The target is shikimate kinase from Bacillota: MGKNIVLIGFMGTGKSTIGQRLARKLGMIFVDTDREIEKITGMTVAEIFRKHGEKRFRSEEKLLAHKLAQREGLIISCGGGMPLDPENMKVLGENGVIIGLKASPEDVFRRVMRKRHHRPLIDRELTLERLRAMMAEREKYYQCAHITVDTSTHGIEELVHKIILNLKEFCYGKG

The starting antibody Fv, with its heavy (HC) and light (LC) chains each numbered sequentially, is: VH: EVTLKESGPALVKPTQTLTLTCTFSGFKDPLIILFVGWIRQPPGKALEWLANIQGDDVKYYNPSLKNRLTISKDTSKNQVVLTMTNMDPVDTATYYCARVLIRGFAVWGQGTMVTVSS VL: DIQMTQSPSSLSASVGDRVTITCLASEDIFNQLAWYQQKPGKAPKLLIYAASNLESGVPSRFSGSGSGTDYTLTISSLQPEDFATYYCQQLFHQLFTFGGGTKVEIK

Folding the sequences together gives this model.
């Protein structure tokens, strides 16, 4: 079992909120990969896409995945693009347990529309129907998760407790 | 240690719904949420994965059978239930449940033979 | 989903022989592969996990190797109790798939 916890999922599924709560409960260090790339490059995600394109951002993601995988005691909240390259998930999964967060399209839509000015990949004309299609297309990239948790059905504290119980069973269950 | 046992009918008629139960024993923690999978094996044929249910009841199904399968969990009874609709003679197989861990299918039940025939 | 192809489908060997079984995945599974042994009339038993790690209680004559799409199970010196069918399984995607199996017969 790895020494890190890695959170993946579509935008708006609660990765940062859940990740920060897990970090506090477990005495671990929270890392958001998008924020970390911004610190490293001195640019916002939006600026990187605008000035240097998507390929540059994906290269930064790959480099960061390798660096974080060498550490321990981290809760790593992956940006939505991190799972698109399976090498990132292999590297992070070698020293970590990957948890996929899912939420209903309705919950994701509500959250994404409230925060669309912070998300450079969000189309201004995004509809619930288009969001469902985007989520369905992305679902295959989250199948590498060791554990998947539905964030639409419970409050934050209950979710964090269930994640800890799932980790205990799946990683330390005898058999 | 944890053990599993499948139970259900030995004979099912075509078009009927099969219900199989996987019962756990050797488990003392009332808060334990097991990860369980179902696998089948037609006589003389390869293993085929059917479905998994995770500790928080997230479910995965074999895509070729997902319209026919439902998996659910009753933690108060230490049971996982698999239903498979519209049974056909080609579904004749031994059905296994297994405990799923990060290593794979680590603990298997003994299997239950299900024959689908008129 | 990910297809798993095992070869050979069957083989015959003598006690003491080195036996090699191959498993080919349709795409990279990043060492997320398990090997199972199944004796007639019995449930499968986990032998190897994460491509190369022996499960507790498995004899050291069993070993696993490979990476990417190509994986191998080796029995270094075949014993009478190793007569069985062997299956590989990918665990990289949650939509699990098994190989077609390899039946090992002792001459």
């Amino acid at each position: 079992m790895g020494k890190n916890i890695v959170l993946i999922g579509f935008m708006g599924t609660g990765k940062s909120t859940i990740g920060q709560r897990l970090a506090r409960k477990l005495g671990m260090i929270f890392v958001d990969t998008d924020r970390e790339i911004e610190k490293i490059t001195g640019m916002t995600v939006a600026e990187i896409f605008r000035k240097h394109g998507e390929k540059r951002f994906r290269s930064e993601e790959k480099l960061l995945a390798h660096k974080l995988a060498q550490r321990e005691g981290l809760i790593i909240s992956c940006g939505g693009g991190m799972p698109l390259d399976p090498e990132n998930m292999k590297v992070l999964g070698e020293n970590g347990v990957i948890i996929g967060l899912k939420a209903s399209p309705e919950d994701v839509f509500r959250r994404v529309m409230r925060k669309r000015h912070h998300r450079p990949l969000i189309d201004r004309e995004l509809t619930l129907e288009r969001l469902r299609a985007m989520m369905a297309e992305r679902e295959k990239y989250y199948q590498c998760a060791h554990i998947t948790v539905d964030t639409s059905t419970h409050g934050i504290e209950e979710l964090v407790h269930k994640i800890i119980l799932n980790l205990k069973e799946f990683c330390y269950g005898k058999g | 240690e944890v053990t599993l046992k499948e139970s259900g009918p030995a004979l099912v008629k075509p078009t009927q719904t099969l219900t199989l139960t996987c019962t756990f024993s050797g488990f003392k923690d009332p808060l334990i949420i097991l990860f369980v999978g179902w696998i089948r094996q037609p006589p003389g044929k390869a293993l085929e994965w059917l479905a998994n249910i995770q500790g928080d009841d997230v479910k995965y199904y074999n895509p070729s059978l997902k319209n026919r399968l439902t998996i659910s969990k009753d933690t108060s009874k230490n049971q996982v239930v698999l239903t498979m609709t519209n049974m056909d003679p080609v579904d004749t197989a031994t059905y296994y449940c297994a405990r799923v861990l990060i290593r794979g299918f680590a603990v298997w039940g003994q299997g239950t033979m299900v024959t689908v025939s008129s | 989903d990910i297809q798993m192809t095992q070869s050979p489908s069957s083989l015959s060997a003598s006690v003491g022989d080195r036996v090699t079984i191959t498993c080919l995945a349709s795409e990279d599974i990043f060492n997320q592969l398990a090997w199972y042994q199944q004796k007639p009339g019995k449930a499968p038993k986990l032998l190897i996990y994460a491509a190369s790690n022996l499960e507790s209680g498995v004899p050291s004559r069993f070993s696993g190797s490979g990476s990417g799409t190509d994986y191998t199970l080796t029995i270094s010196s075949l014993q009478p109790e190793d007569f069985a069918t062997y299956y590989c399984q990918q665990l990289f995607h949650q939509l699990f798939t098994f190989g077609g199996g390899t039946k090992v017969e002792i001459k």

All structures and binding effects here are computed predictions, and none has been tested in the lab.

Problem: What does HC Ile102→Pro do to binding?

Solution: It severely impairs predicted binding. In CDR-H3, HC Ile102 rests against target Phe170, and their backbones share a hydrogen bond. With proline, the antibody cannot be placed reliably on the target. Proline has no backbone NH and restricts a loop's shape, either of which could break that pairing. The starting design remains the running best.

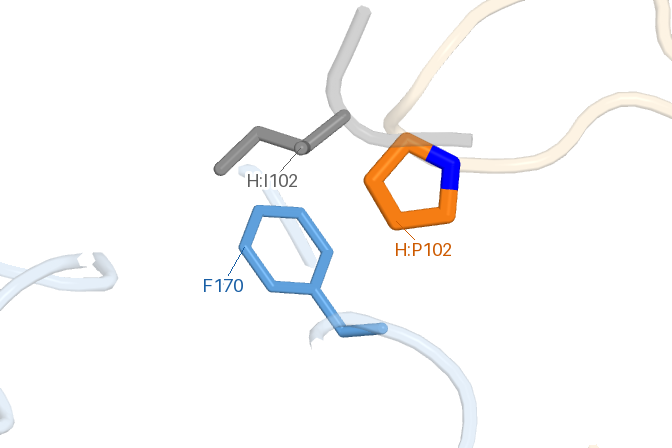
HC Ile102→Pro beside target Phe170, with the old side chain in gray, the new one in orange and the target in blue. In every panel, a dashed line is a polar contact in that particular model; the discussion ignores those that don't recur across predictions.

Problem: Tighter or looser binding after HC Asp29→Gly and HC Ile33→Glu?

Solution: Much looser, by prediction, and both are dropped. In CDR-H1, HC Asp29 has no lasting target contact, while HC Ile33 grazes target Leu165 and Glu169. The mutant yields no trustworthy complex. Glutamate might repel target Glu169, or glycine might slacken the loop, but this round cannot separate the two.

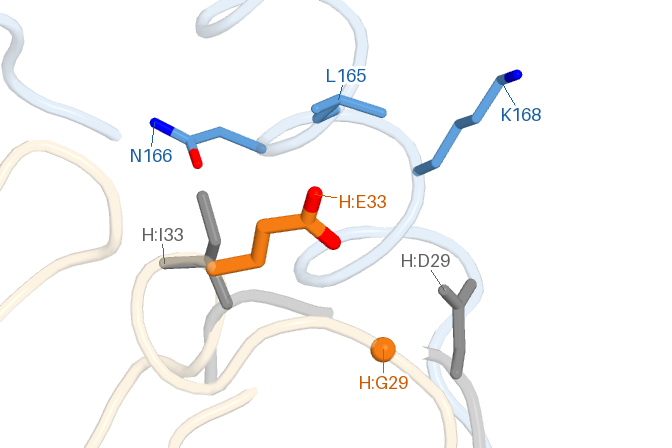
HC Ile33→Glu and HC Asp29→Gly, with target Leu165, Asn166 and Lys168.

Problem: Does HC Leu101→Lys strengthen binding to the target?

Solution: Yes, it strengthens predicted binding. Leucine at this CDR-H3 position simply leans on target Gly173. Lysine forms a salt bridge with target Glu169, hydrogen-bonds to the backbones of target Glu169 and Tyr172, and lies against target Glu169 and Phe170. Its long carbon chain and charged tip appear to suit this partly greasy, partly acidic patch.

Nearby, HC Arg99 trades a hydrogen bond to the backbone of target Lys174 for contact with target Gly175, and LC Ser56 meets target Lys174. The mutation joins the running best.

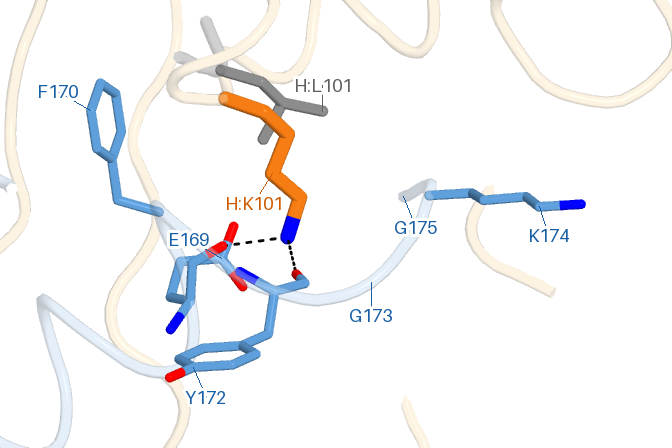
HC Leu101→Lys among target Glu169, Phe170, Tyr172 and Gly173.

Problem: How does HC Gln54→Pro affect binding?

Solution: It impairs modeled binding, so glutamine stays. The side chain of HC Gln54, in CDR-H2, hydrogen-bonds to the backbone of target Thr148. Proline makes a bond there through its own backbone instead, and CDR-H1 contacts shift. HC Leu31 and Ile32 gain contacts, while HC Ile33 loses target Leu165 and HC Phe35 loses target Asn166 and Glu169. The new arrangement seems a poorer fit.

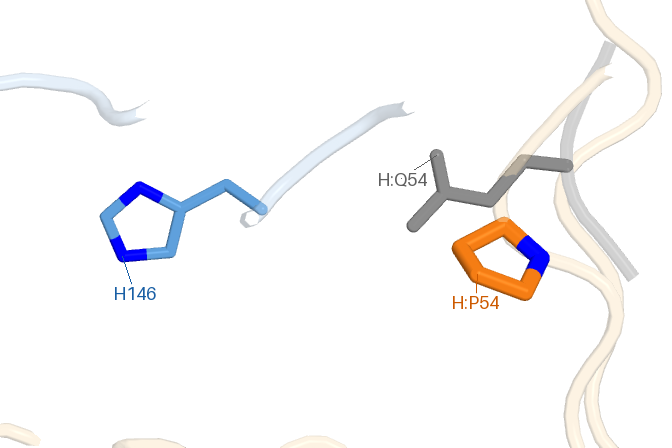
HC Gln54→Pro near target His146, with the old binder laid onto the new pose.

Problem: Is binding tighter or looser with HC Phe35→Met and HC Asp56→His?

Solution: Predicted binding is far looser, and neither is kept. In the running best, HC Phe35 of CDR-H1 nestles among target Ile147, Asn166, Glu169 and Phe170. HC Asp56 of CDR-H2 hydrogen-bonds to target His154 and forms a salt bridge with target Lys162. Removing both the phenyl ring and the negative charge leaves no dependable binding mode, and either loss could be responsible.

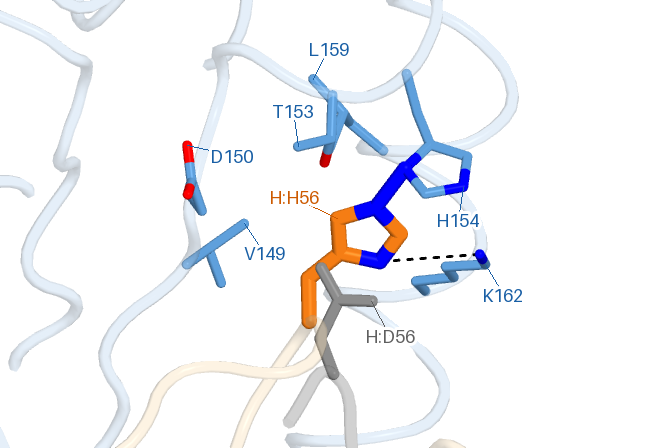
HC Asp56→His, with target residues including Asp150, His154 and Lys162.

Problem: Do HC Phe35→Tyr and HC Lys101→Gly strengthen binding?

Solution: No, computed binding gets much weaker. Glycine removes the side chain that bonds to target Glu169 and Tyr172, while tyrosine adds a hydroxyl to the ring beside target Ile147 and Phe170. The resulting complex is too uncertain to inspect. Losing lysine is a plausible cause, though not an isolated one, and the running best is unchanged.

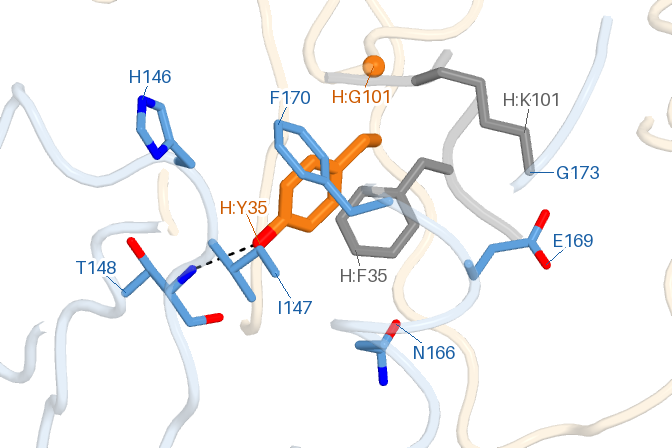
HC Lys101→Gly and HC Phe35→Tyr around target Ile147, Asn166, Glu169 and Phe170.

Problem: What do HC Asp56→Gln and HC Ala106→Tyr do to binding?

Solution: They sharply impair predicted binding and are discarded. Glutamine lacks the charge that pairs HC Asp56 with target Lys162. In CDR-H3, HC Ala106 only brushes target Lys174, and tyrosine would need much more room. No convincing complex emerges, so lost charge and added bulk both remain possible explanations.

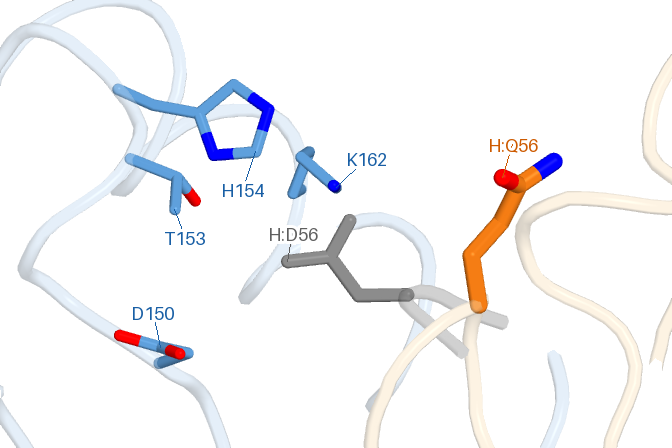
HC Asp56→Gln facing target Asp150, Thr153, His154 and Lys162.

Problem: Tighter or looser after HC Arg99→Pro and HC Val107→Asn?

Solution: Looser in the model, so neither carries forward. Both original CDR-H3 residues touch target Gly175. Proline keeps that contact but gives up arginine's salt bridge with target Glu169, and asparagine only skims target Lys174 and Gly175. CDR-H1 gains backbone hydrogen bonds to target Asn166, but HC Tyr60 loses its bond to target Thr148. The gains apparently fall short of the losses.

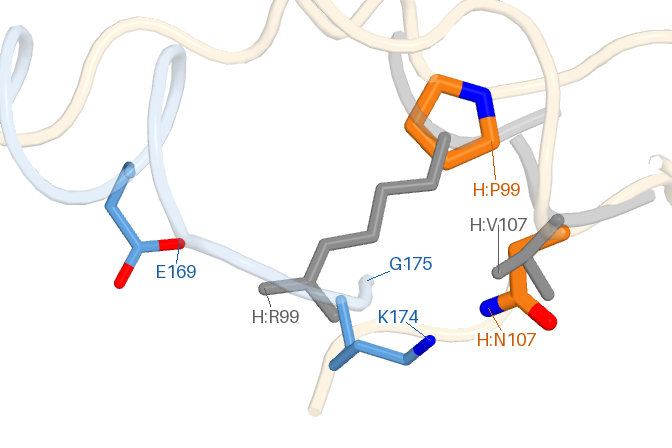
HC Arg99→Pro and HC Val107→Asn, with target Glu169, Lys174 and Gly175.

Problem: Does HC Val100→Phe make binding stronger?

Solution: No, predicted binding gets weaker, and valine stays. This CDR-H3 valine hardly reaches target Phe170, whereas phenylalanine settles against it. However, HC Ile33 loses contact with target Leu165, as does LC Ser56 with target Lys174. The larger ring may buy its local contact at the expense of the wider fit.

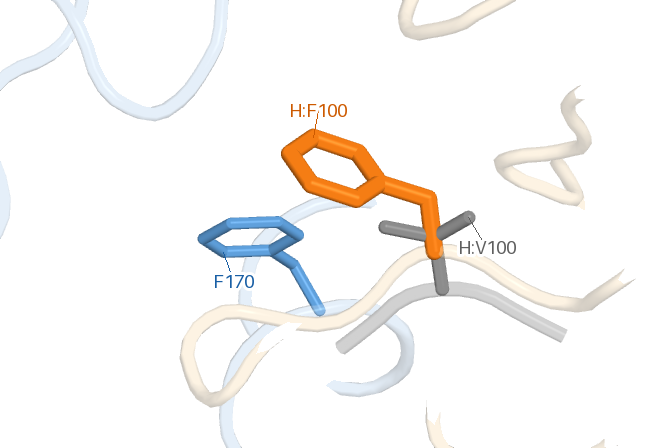
HC Val100→Phe next to target Phe170.

Problem: What happens to binding with HC Gln54→Tyr?

Solution: Modeled binding suffers greatly, and the mutation is dropped. Glutamine's hydrogen bond to the backbone of target Thr148 disappears, leaving tyrosine with a glancing touch on target His146. HC Lys101 also loses contact with target Phe170. Together with the proline result, this suggests the site prefers a slim, flexible side chain that can bond to the target backbone.

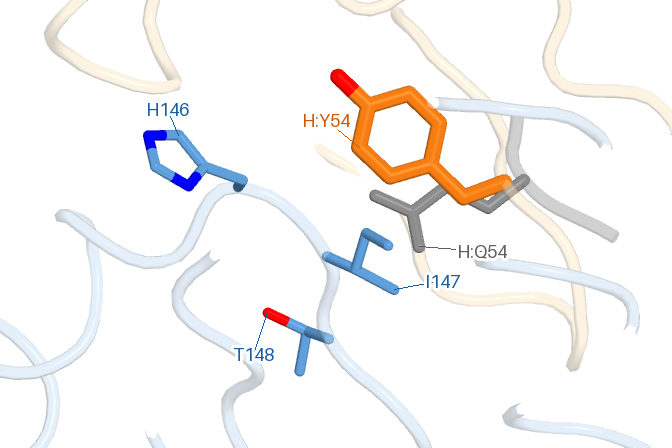
HC Gln54→Tyr alongside target His146, Ile147 and Thr148.

Problem: Tighter or looser binding after LC Gln32→Arg?

Solution: Tighter, by prediction. Glutamine at this CDR-L1 position makes only faint contact with target His146. Arginine lies against that histidine and hydrogen-bonds to the backbone of target Cys144, probably thanks to its longer reach. HC Ile102 also gains contact with target Met1, and LC His93 with target Gln143. Although HC Asp56 loses its salt bridge with target Lys162, this becomes the running best.

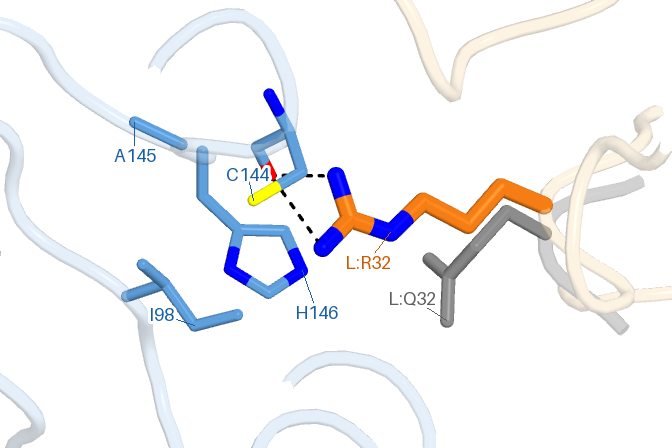
LC Gln32→Arg, with target Ile98, Cys144, Ala145 and His146.

Problem: Does HC Phe35→Tyr on its own strengthen binding?

Solution: No, computed binding gets weaker, so phenylalanine remains. Tyrosine still meets target Ile147 and Phe170, but no longer target Asn166 or Glu169. HC Lys101 also stops packing against target Glu169, though the HC Asp56 salt bridge returns. The added hydroxyl seems hard to accommodate in this snug, partly nonpolar site.

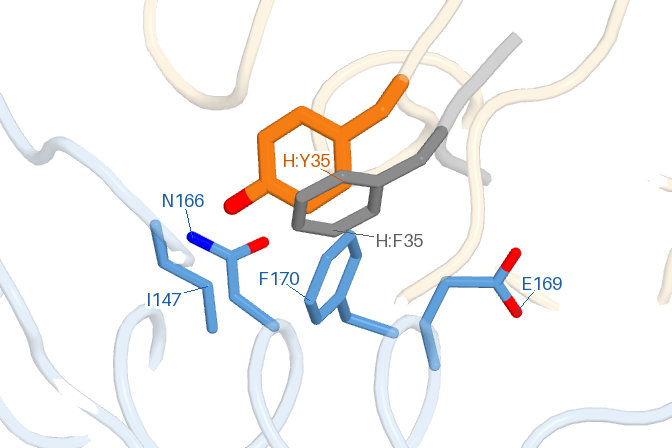
HC Phe35→Tyr among target Ile147, Asn166, Glu169 and Phe170.

Problem: How do HC Leu34→Ile and LC Phe92→Met affect binding?

Solution: They enhance predicted binding, and both enter the running best. Their own contacts do not explain why. HC position 34, in CDR-H1, grazes target Glu169 before and after, and LC position 92, in CDR-L3, stays against target Cys144.

Elsewhere, HC Ile33 reaches target Asn166, and salt bridges form from HC Asp56 to target Lys162 and from LC Asp28 to target Lys90. The antibody may sit slightly differently, but this round alone credits neither mutation.

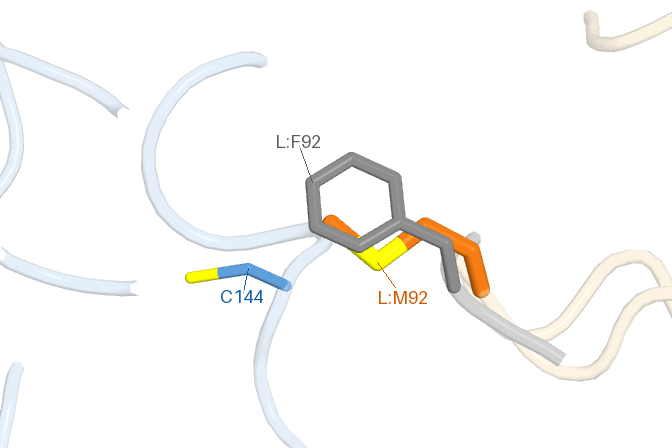
LC Phe92→Met beside target Cys144.

Problem: Is binding tighter or looser after HC Ile34→Leu?

Solution: Neither, really: predicted binding is about the same. Both residues just skim target Glu169, though HC Ile33 loses its contact with target Asn166. Since undoing this half of the previous pair matters so little, LC Met92 probably supplies most of that gain. The running best keeps isoleucine.

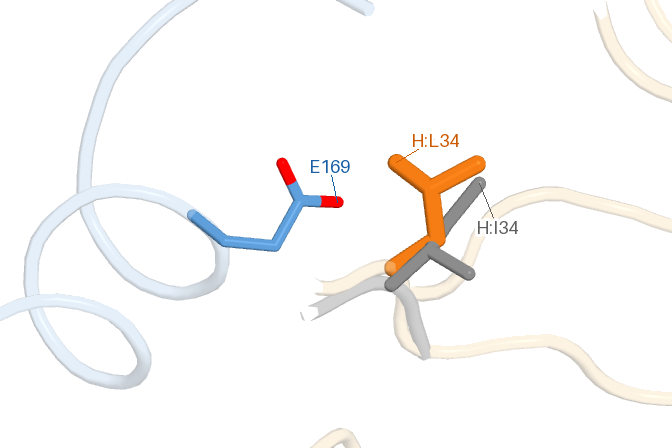
HC Ile34→Leu near target Glu169.

Problem: Does HC Val58→Lys strengthen binding to the target?

Solution: No, binding is expected to weaken, and valine is retained. HC Val58, in CDR-H2, rests on target Thr148, while lysine brings a positive charge close to target Lys102. Repulsion may explain why other links also vanish: HC Asp56 with target Lys162, HC Tyr60 with target Thr148, and the backbone bond between LC His93 and target Gln143.

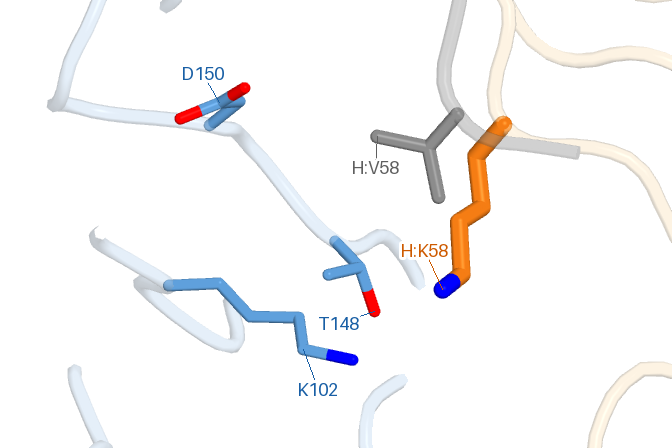
HC Val58→Lys, with target Lys102, Thr148 and Asp150.

Problem: What do LC Arg32→Met and LC Gln94→Asn do to binding?

Solution: They badly impair modeled binding and are set aside. Methionine cannot make arginine's hydrogen bond to the backbone of target Cys144, and it scarcely reaches target His146. In CDR-L3, asparagine preserves glutamine's bond to the backbone of target Ala145. HC Gln54 gains a hydrogen bond, but HC Ile102, LC Phe30 and LC Met92 all lose packing. The contacts point toward the missing arginine, although the shorter asparagine could contribute.

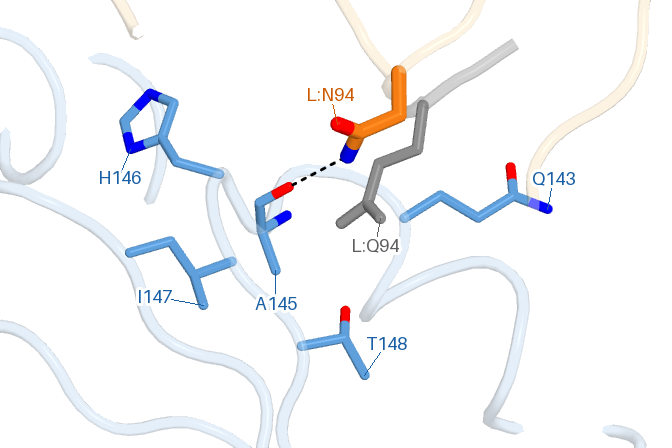
LC Gln94→Asn, with target residues including Gln143, Ala145 and His146.

Problem: Tighter or looser after HC Ile33→Arg and HC Gln54→Thr?

Solution: Looser, by prediction, so the running best stands. HC Ile33 lies against target Leu165, Asn166 and Glu169, of which arginine keeps only the leucine. Threonine, shorter than glutamine, loses the bond to target Thr148 and finds no stable replacement. LC His93 and Gln94 also lose their hydrogen bonds to the target backbone. Both mutations remove contacts, so either could account for the decline.

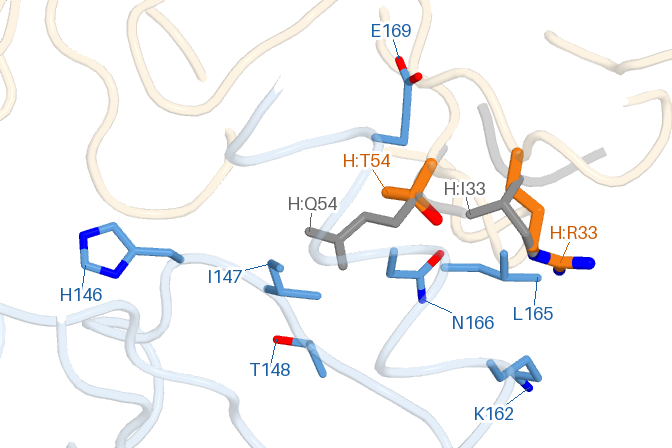
HC Ile33→Arg and HC Gln54→Thr around target Thr148, Leu165, Asn166 and Glu169.

The best design of the series carries HC Leu34→Ile, HC Leu101→Lys, LC Gln32→Arg and LC Phe92→Met. It is predicted to bind far better than the start, with a confidently modeled interface.

Its sequence is: VH: EVTLKESGPALVKPTQTLTLTCTFSGFKDPLIIIFVGWIRQPPGKALEWLANIQGDDVKYYNPSLKNRLTISKDTSKNQVVLTMTNMDPVDTATYYCARVKIRGFAVWGQGTMVTVSS VL: DIQMTQSPSSLSASVGDRVTITCLASEDIFNRLAWYQQKPGKAPKLLIYAASNLESGVPSRFSGSGSGTDYTLTISSLQPEDFATYYCQQLMHQLFTFGGGTKVEIK

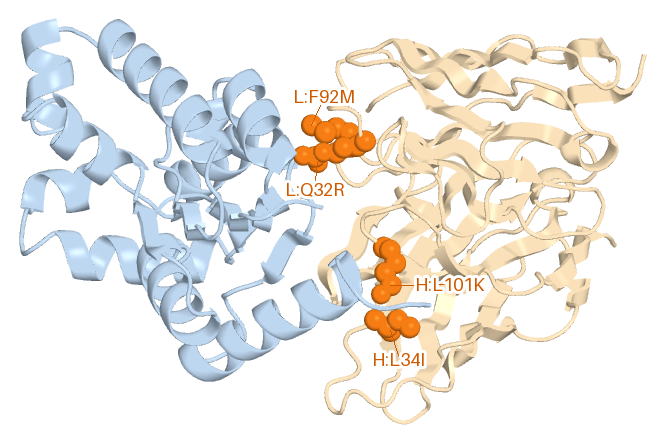
The whole final complex, with the target in pale blue, the binder in pale orange and side chains that differ from the start as orange spheres.

So what does this target want from a binder? Around its C-terminal helix, the predictions favor nonpolar packing combined with well-placed positive charge. HC Ile33 and Phe35 lie against the helix, and HC Ile102 adds both packing and a backbone bond to target Phe170. HC Lys101 and Arg99 pair with target Glu169, with the clearest evidence supporting the lysine.

Along target Gln143 to Thr148, the predictions favor long polar side chains that reach the backbone, especially LC Arg32 and HC Gln54. LC His93, LC Gln94 and HC Tyr60 add hydrogen bonds, while flexible LC Met92 and small HC Val58 supply nonpolar contact. At the edges, acidic HC Asp56 and LC Asp28 meet target Lys162 and Lys90, respectively, though neither aspartate is tested alone.

The predictions argue against proline at HC 54 or 102, aromatic bulk at HC 54 or 100, a hydroxyl on the HC 35 ring, and positive charge at HC 58. They favor a new contact only when the rest of the interface can accommodate it.